Target, a protein adenylyltransferase (possibly a single domain of it): MNVNEIKAKIIPILLKHGVKRASIFGSYARGEQKDTSDVDILVEFGKGKSLLDLVRLKYELEEVLGKKVDLLTYNSIHPLLKDRILKEAVDIL

Starting binder, a nanobody (VHH): QLQLVESGGGLVQAGGSMRLSCAASRNVYNFAMGWHRQAPGKQRELVAKIYEKYIYSADSVKGRFTISRDNTKNTVYLQMNSLKVEDTAVYYCAADDRRENGEYWGQGTQVTVSS

Predicted complex (target, then binder):
Amino acid sequence: MNVNEIKAKIIPILLKHGVKRASIFGSYARGEQKDTSDVDILVEFGKGKSLLDLVRLKYELEEVLGKKVDLLTYNSIHPLLKDRILKEAVDIL
Amino acid sequence: QLQLVESGGGLVQAGGSMRLSCAASRNVYNFAMGWHRQAPGKQRELVAKIYEKYIYSADSVKGRFTISRDNTKNTVYLQMNSLKVEDTAVYYCAADDRRENGEYWGQGTQVTVSS
Repeated sequence: MNVNEIKAKIIPILLKHGVKRASIFGSYARGEQKDTSDVDILVEFGKGKSLLDLVRLKYELEEVLGKKVDLLTYNSIHPLLKDRILKEAVDIL
Repeated sequence: QLQLVESGGGLVQAGGSMRLSCAASRNVYNFAMGWHRQAPGKQRELVAKIYEKYIYSADSVKGRFTISRDNTKNTVYLQMNSLKVEDTAVYYCAADDRRENGEYWGQGTQVTVSS
């Protein structure tokens, strides 16, 4: 599964959940993914969303993809990794 | 500022069809555009959303309602088929600006489905 296939499967779910922006990072963004690779997704919610909303989105994405999803928000990126993650990120929404 | 104006609502018999239009005052290509509805005494709910070629539709309307857009006219449509009495509501057009944290809403158009 490549980034374009992931994008097509998840954008309807992102729209449903009120996600404003989203990117793929990590091995999928670099084209280095294996069948067992986690899907690393960065999202920005609209106002009024909570950690529970993030958890619900994560599980729905995992259900659709059949893969483990590491779901982050921009505020949750570790400062030492931020530049690397944002440089490699591929915008999807 | 972005203005949204809905049209096409009215009275329709159950089983019928209706097409709603939402005209935008400027280019909305980079927006996520959507339709929401609010029935009397109920909370407003998302019906469908479109961003580029990607579409979400609520389970209650899947297979019956189709959202589409014409970027040359800055217009978003909701084609409603096989209408049911429970589809009776005020329908609102909404625009989500992905670059800003802002929402824009139309004033709504009434859809009434009679049995």

The site spanned a helical stretch of the target, from Lys7 to Lys16, and strand residues including Lys20 and Leu93. In the binder's CDR2, Lys49, Tyr51, Tyr54 and Tyr56 lay against the helical part, while Asp96 and Arg98 of CDR3 met the strands. Residues are numbered sequentially along each chain, not by an antibody scheme.

All structures and binding changes were computed from each variant's predicted interface, not measured. Each trial edited the best design so far, called the reference, and was compared with it.

## Trial 1

Y54N+Y56N+G102Q replaced Tyr54, which rested on target Lys7 and Ile11, Tyr56, on target Pro12 and Lys16, and Gly102, which grazed target Lys20. Predicted binding dropped sharply. The variant could not be placed reliably, perhaps because asparagines cover much less of the helix than aromatic rings do.

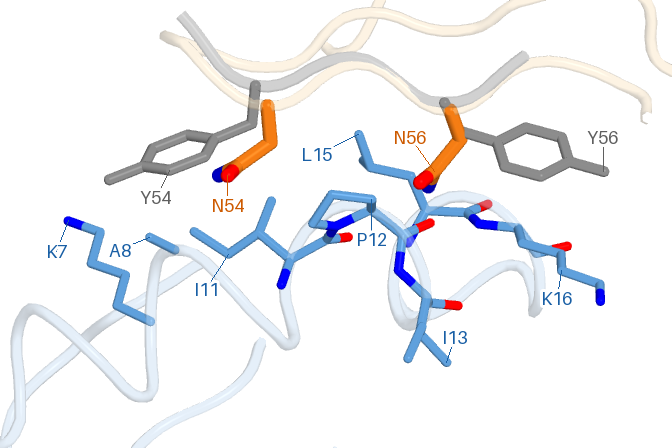
Y54N+Y56N overlaid on the reference pose near target Lys7, Ile11, Pro12 and Lys16, with old side chains gray, new ones orange and target residues blue. Dashes in these pictures mark polar contacts in a single prediction; the text counts only contacts that most of the models share.

## Trial 2

I55Q+S57Y+R98Y changed Ile55, marginally touching target Pro12, Ser57, with no steady contact, and Arg98, which lay against target Leu93 and hydrogen-bonded to its backbone. The set was predicted to be highly detrimental to binding. No dependable pose emerged; a rigid tyrosine may not reach that backbone as arginine did.

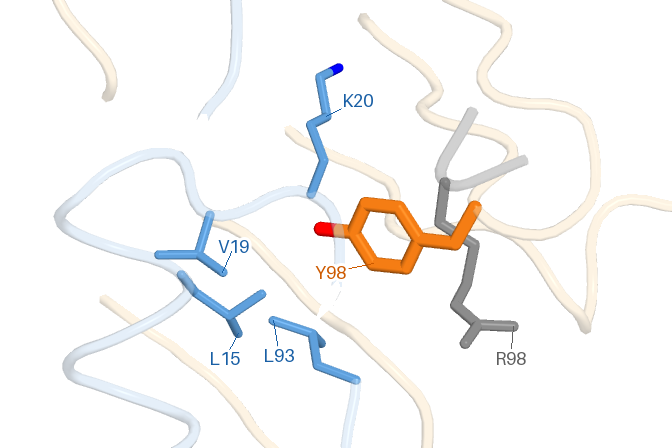
R98Y beside target Leu15, Val19, Lys20 and Leu93.

## Trial 3

Y54R+Y56F altered the tyrosines covering target Lys7, Ile11, Pro12 and Lys16. Under these edits, modelled affinity moved steeply downward, and the pose was uncertain. Arginine could be repelled by target Lys7, although loss of the Tyr56 hydroxyl may also have mattered.

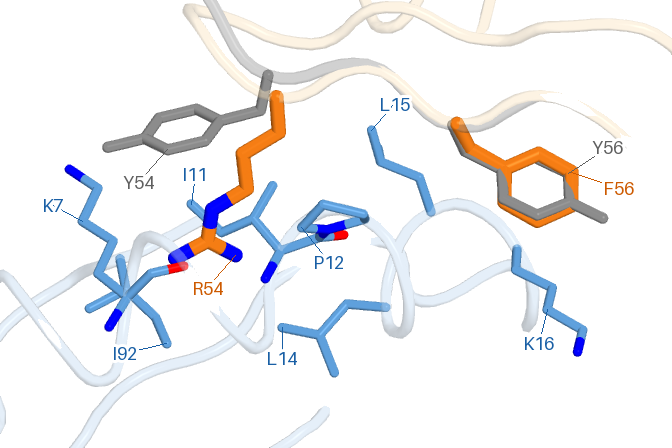
Y54R+Y56F overlaid on the reference pose near target Lys7, Ile11, Pro12 and Lys16.

## Trial 4

I55Q+R98Y again changed the residues beside target Pro12 and Leu93, this time keeping binder Ser57. Contact with the target was expected to weaken greatly, and no clear pose was found. S57Y was thus unnecessary for the loss, but the other two edits could not be separated.

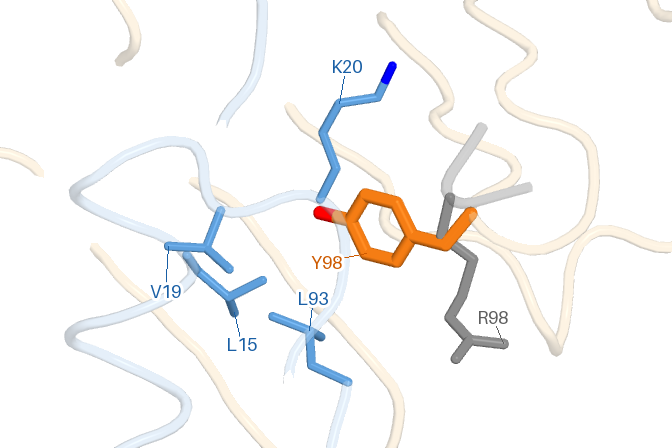
R98Y with target Leu15, Val19, Lys20 and Leu93.

## Trial 5

F31D+R98K replaced Phe31 of CDR1, which had no steady target contact, and Arg98, the partner of target Leu93. Predicted binding rose, and the variant became the reference.

Lys98 kept the hydrogen bond to the Leu93 backbone, as suits a long, flexible donor, but lost the packing. Asp31 stayed off the interface. Elsewhere, binder Glu52 gained a salt bridge to target Lys7, and binder Asn101 left target Lys47. The new bridge may have helped, but neither edit could be credited alone.

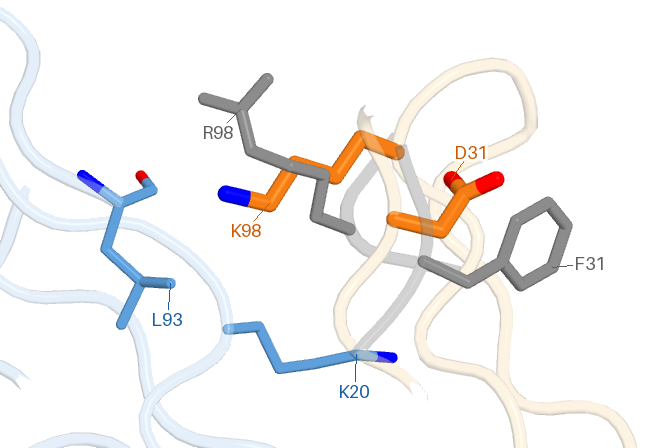
F31D+R98K with target Lys20 and Leu93.

## Trial 6

Y54V+N101Y+E103Y changed Tyr54, now on target Lys7, Ala8 and Ile11, Asn101, which brushed target Arg21 and Glu44, and Glu103, which brushed target Lys20. The combination was predicted to harm binding severely. Its placement was unresolved; lost helix coverage and removal of an acid near Lys20 were both plausible causes.

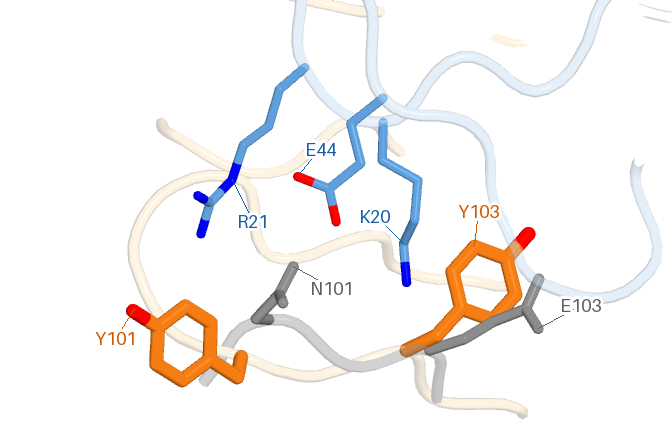
N101Y+E103Y overlaid on the reference pose near target Lys20, Arg21 and Glu44.

## Trial 7

Y54V+N101K replaced the ring on target Lys7, Ala8 and Ile11 and the amide near target Arg21 and Glu44. Computed affinity moved far downward, with no reliable pose. Y54V, shared with the previous trial, was the likelier cause, as valine is hydrophobic but lacks tyrosine's reach.

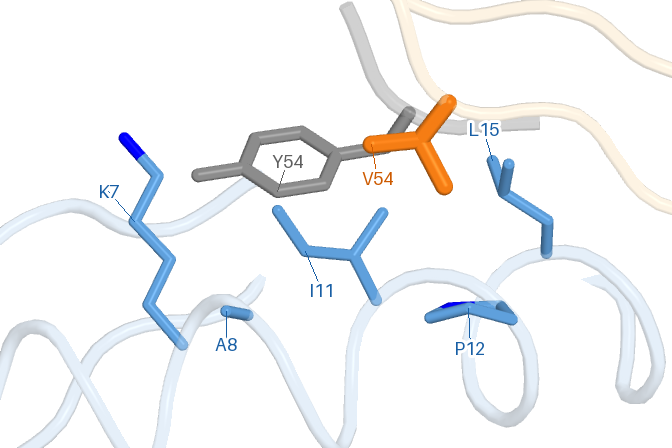
Y54V beside target Lys7, Ala8 and Ile11.

## Trial 8

A32P altered a CDR1 alanine that only just reached target Leu15. Binding was expected to persist essentially unchanged, and the edit was not kept. Pro32 sat more fully against Leu15, but this small nonpolar contact apparently brought no net benefit.

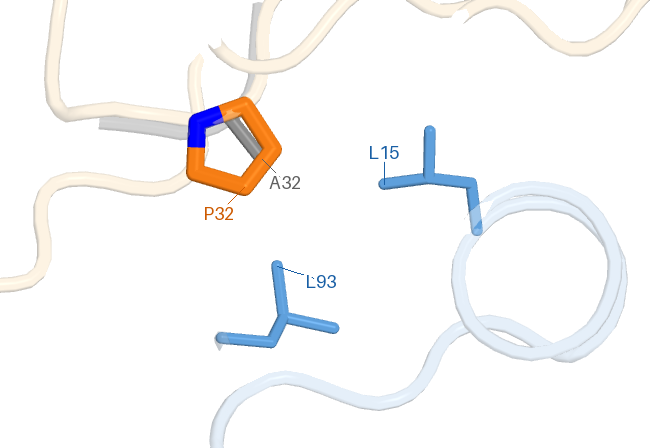
A32P beside target Leu15 and Leu93.

## Trial 9

N101D put an acid where Asn101 lightly touched target Arg21 and Glu44. Predicted binding stayed about level, and the reference stood. Asp101 formed a salt bridge with target Lys20 but lay near the like-charged target Glu44, while binder Asp96 lost its packing against Lys20. These effects may have cancelled.

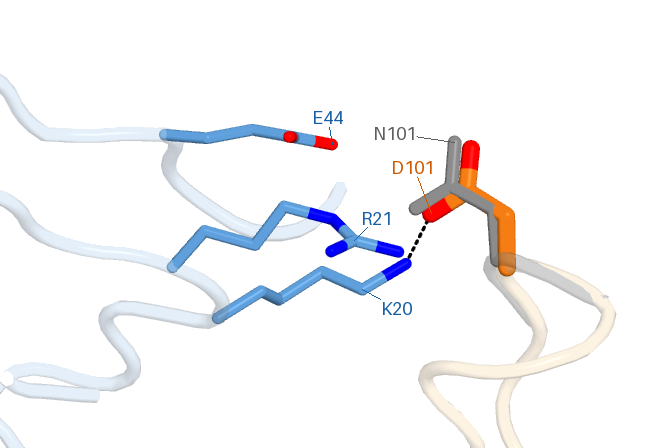
N101D among target Lys20, Arg21 and Glu44.

## Trial 10

A32L+Y51L+Y56S changed Ala32, at the edge of target Leu15, Tyr51, on target Leu15 and Leu93, and Tyr56, on target Pro12 and Lys16. The edits were predicted to be strongly detrimental. No trustworthy pose remained, possibly because two broad rings were removed together.

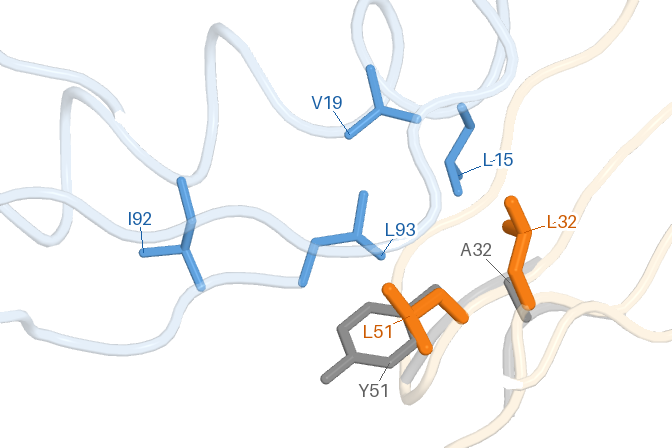
A32L+Y51L overlaid on the reference pose near target Leu15, Val19, Ile92 and Leu93.

## Trial 11

E52Q+Y56E+K98I replaced Glu52, paired with target Lys7, Tyr56, on target Pro12 and Lys16, and Lys98, bonded to the target Leu93 backbone. Modelled affinity moved sharply downward, and new contacts could not be assigned. Losing a charge, a ring or a side-chain hydrogen-bond donor could each have contributed.

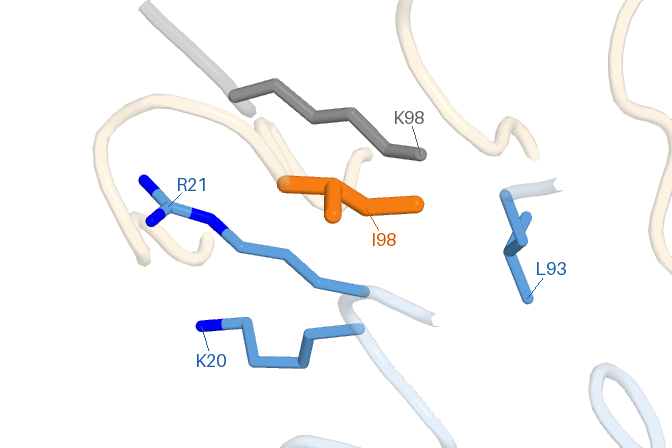
K98I overlaid on the reference pose near target Lys20, Arg21 and Leu93.

## Trial 12

Y56Q+D96Q changed Tyr56, against target Pro12 and Lys16, and Asp96, against target Lys20. With both applied, contact was expected to weaken greatly, and the pose was undefined. Glutamine offers neither a flat face for proline nor a negative charge for lysine, which may explain the loss.

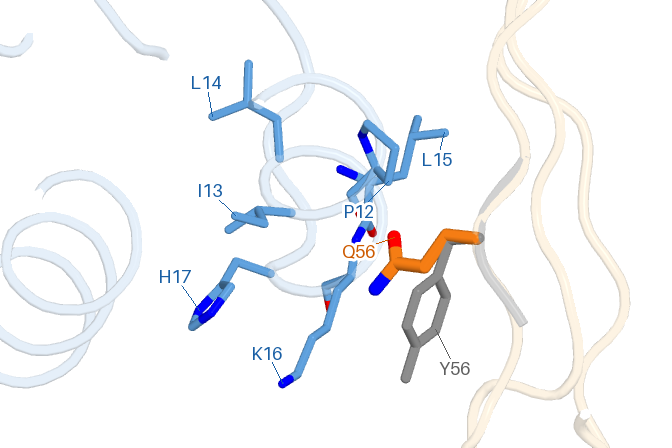
Y56Q overlaid on the reference pose near target Pro12, Leu15 and Lys16.

## Trial 13

A32F+Y51L enlarged Ala32, which skimmed target Leu15, and shortened Tyr51, which covered target Leu15 and Leu93. Predicted binding dropped, though less than in the preceding trial.

Leu51 retained both leucine contacts, and Phe32 pressed against target Leu15 and Lys20. Hydrogen bonds involving backbone atoms appeared from binder Lys49 to target Leu15 and from binder Asp97 and Glu100 to target Lys20. However, binder Glu52 lost its bridge to Lys7, Tyr54 its contact with Ala8, and Lys98 its bond to Leu93. The binder may have shifted, giving up more useful contacts than it gained.

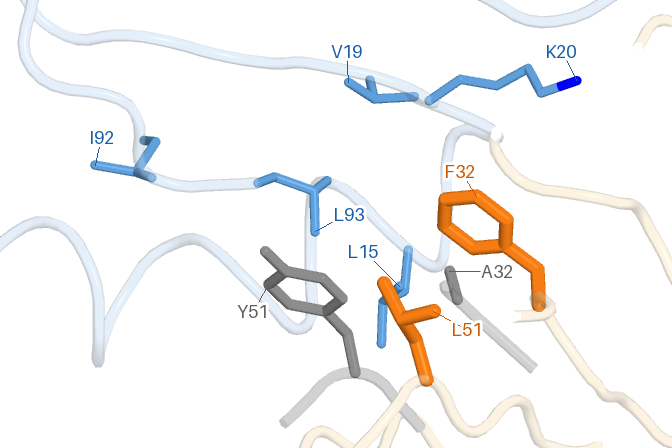
A32F+Y51L with target Leu15, Lys20 and Leu93.

## Trial 14

Y54D alone replaced the tyrosine lying across target Lys7, Ala8 and Ile11. It was predicted to be very damaging to binding, and gave no reliable pose. Although an acid might pair with Lys7, this patch seemed to need a large ring, consistent with the asparagine, arginine and valine variants.

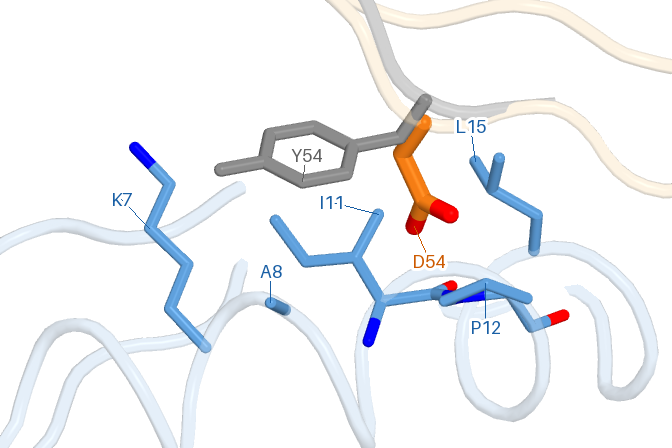
Y54D overlaid on the reference pose near target Lys7, Ala8 and Ile11.

## Trial 15

Y51N+D96G+K98G changed Tyr51, on target Leu15 and Leu93, Asp96, on target Lys20, and Lys98, bonded to the Leu93 backbone. Computed affinity moved far downward, leaving the placement uncertain. The edits probably stripped away the strand contacts, and two glycines may also have loosened CDR3.

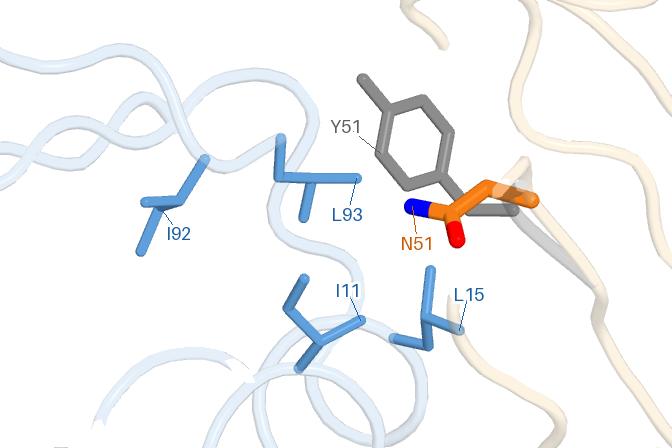
Y51N overlaid on the reference pose near target Ile11, Leu15, Ile92 and Leu93.

## Trial 16

K53E+I55A+N101R changed Lys53, which lacked a steady contact, Ile55, which grazed target Pro12, and Asn101, which grazed target Arg21 and Glu44. Contact with the target was expected to strengthen, and all three edits entered the reference.

Arg101 formed a salt bridge with Glu44, despite lying near the positive Arg21. Ala55 lightly touched target Pro12 and Leu15, and Glu53 made no lasting contact. The bridge, or a more negative CDR2 facing a lysine-bearing helix, may have helped, but no edit was tested alone.

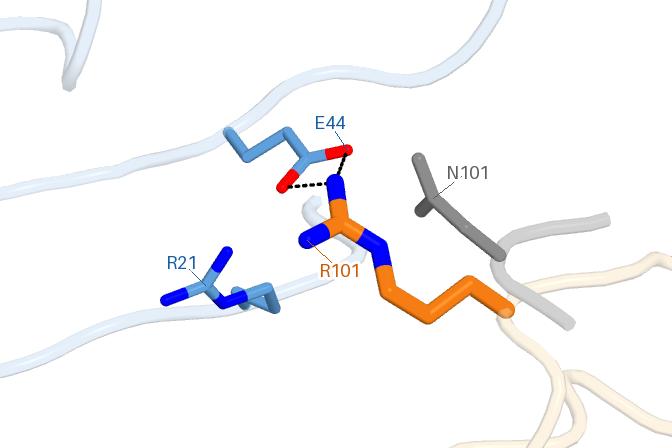
N101R with target Arg21 and Glu44.

## Trial 17

M33V replaced a CDR1 methionine with no steady target contact. Predicted binding rose, and the edit was kept. Val33 also stayed off the interface, so the contacts did not explain the gain.

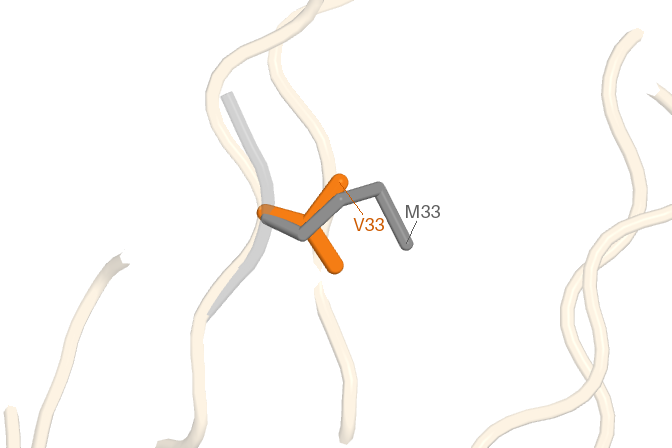
M33V, with no target residue close enough to be drawn.

## Final design and target preferences

The best design carried F31D+M33V+K53E+I55A+R98K+N101R. It was predicted to bind far better than the starting binder, with a confidently modelled interface.

Final sequence: QLQLVESGGGLVQAGGSMRLSCAASRNVYNDAVGWHRQAPGKQRELVAKIYEEYAYSADSVKGRFTISRDNTKNTVYLQMNSLKVEDTAVYYCAADDKRERGEYWGQGTQVTVSS

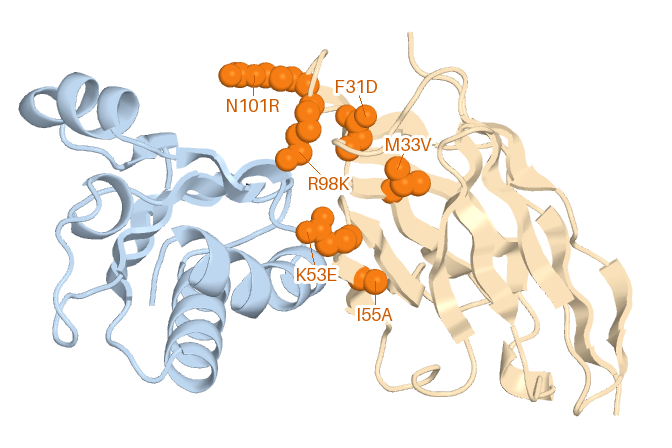
The final complex, with the target pale blue, the binder pale orange and side chains that differ from the start as orange spheres.

The predictions favored an aromatic CDR2: binder Tyr54 across target Lys7, Ala8 and Ile11, Tyr56 on target Pro12 and Lys16, and Tyr51 on target Leu15 and Leu93. Such rings can cover both nonpolar residues and the aliphatic stems of lysines. The evidence was firmest for Tyr54, since the other two were only replaced alongside further edits. Binder Leu46 and Lys49 added packing on target Lys16 and Leu15, respectively.

Around this core, the favored design met target lysines with acids, pairing binder Glu52 with Lys7 and binder Asp96 and Glu103 with Lys20. Binder position 98 suited a long, basic donor, with lysine finally bonding to the target backbone at Lys20 and Leu93. Position 101 tolerated asparagine, aspartate or arginine; in the final model Arg101 lay against target Arg21 without its bridge to Glu44, so that bridge appeared dispensable.

The predictions argued against small or charged replacements for the tyrosines and, on evidence from combined edits only, against tyrosine, isoleucine or glycine at binder position 98. Extra packing from position 32 brought no evident gain. Every predicted improvement kept the three tyrosines and included a change outside the direct interface.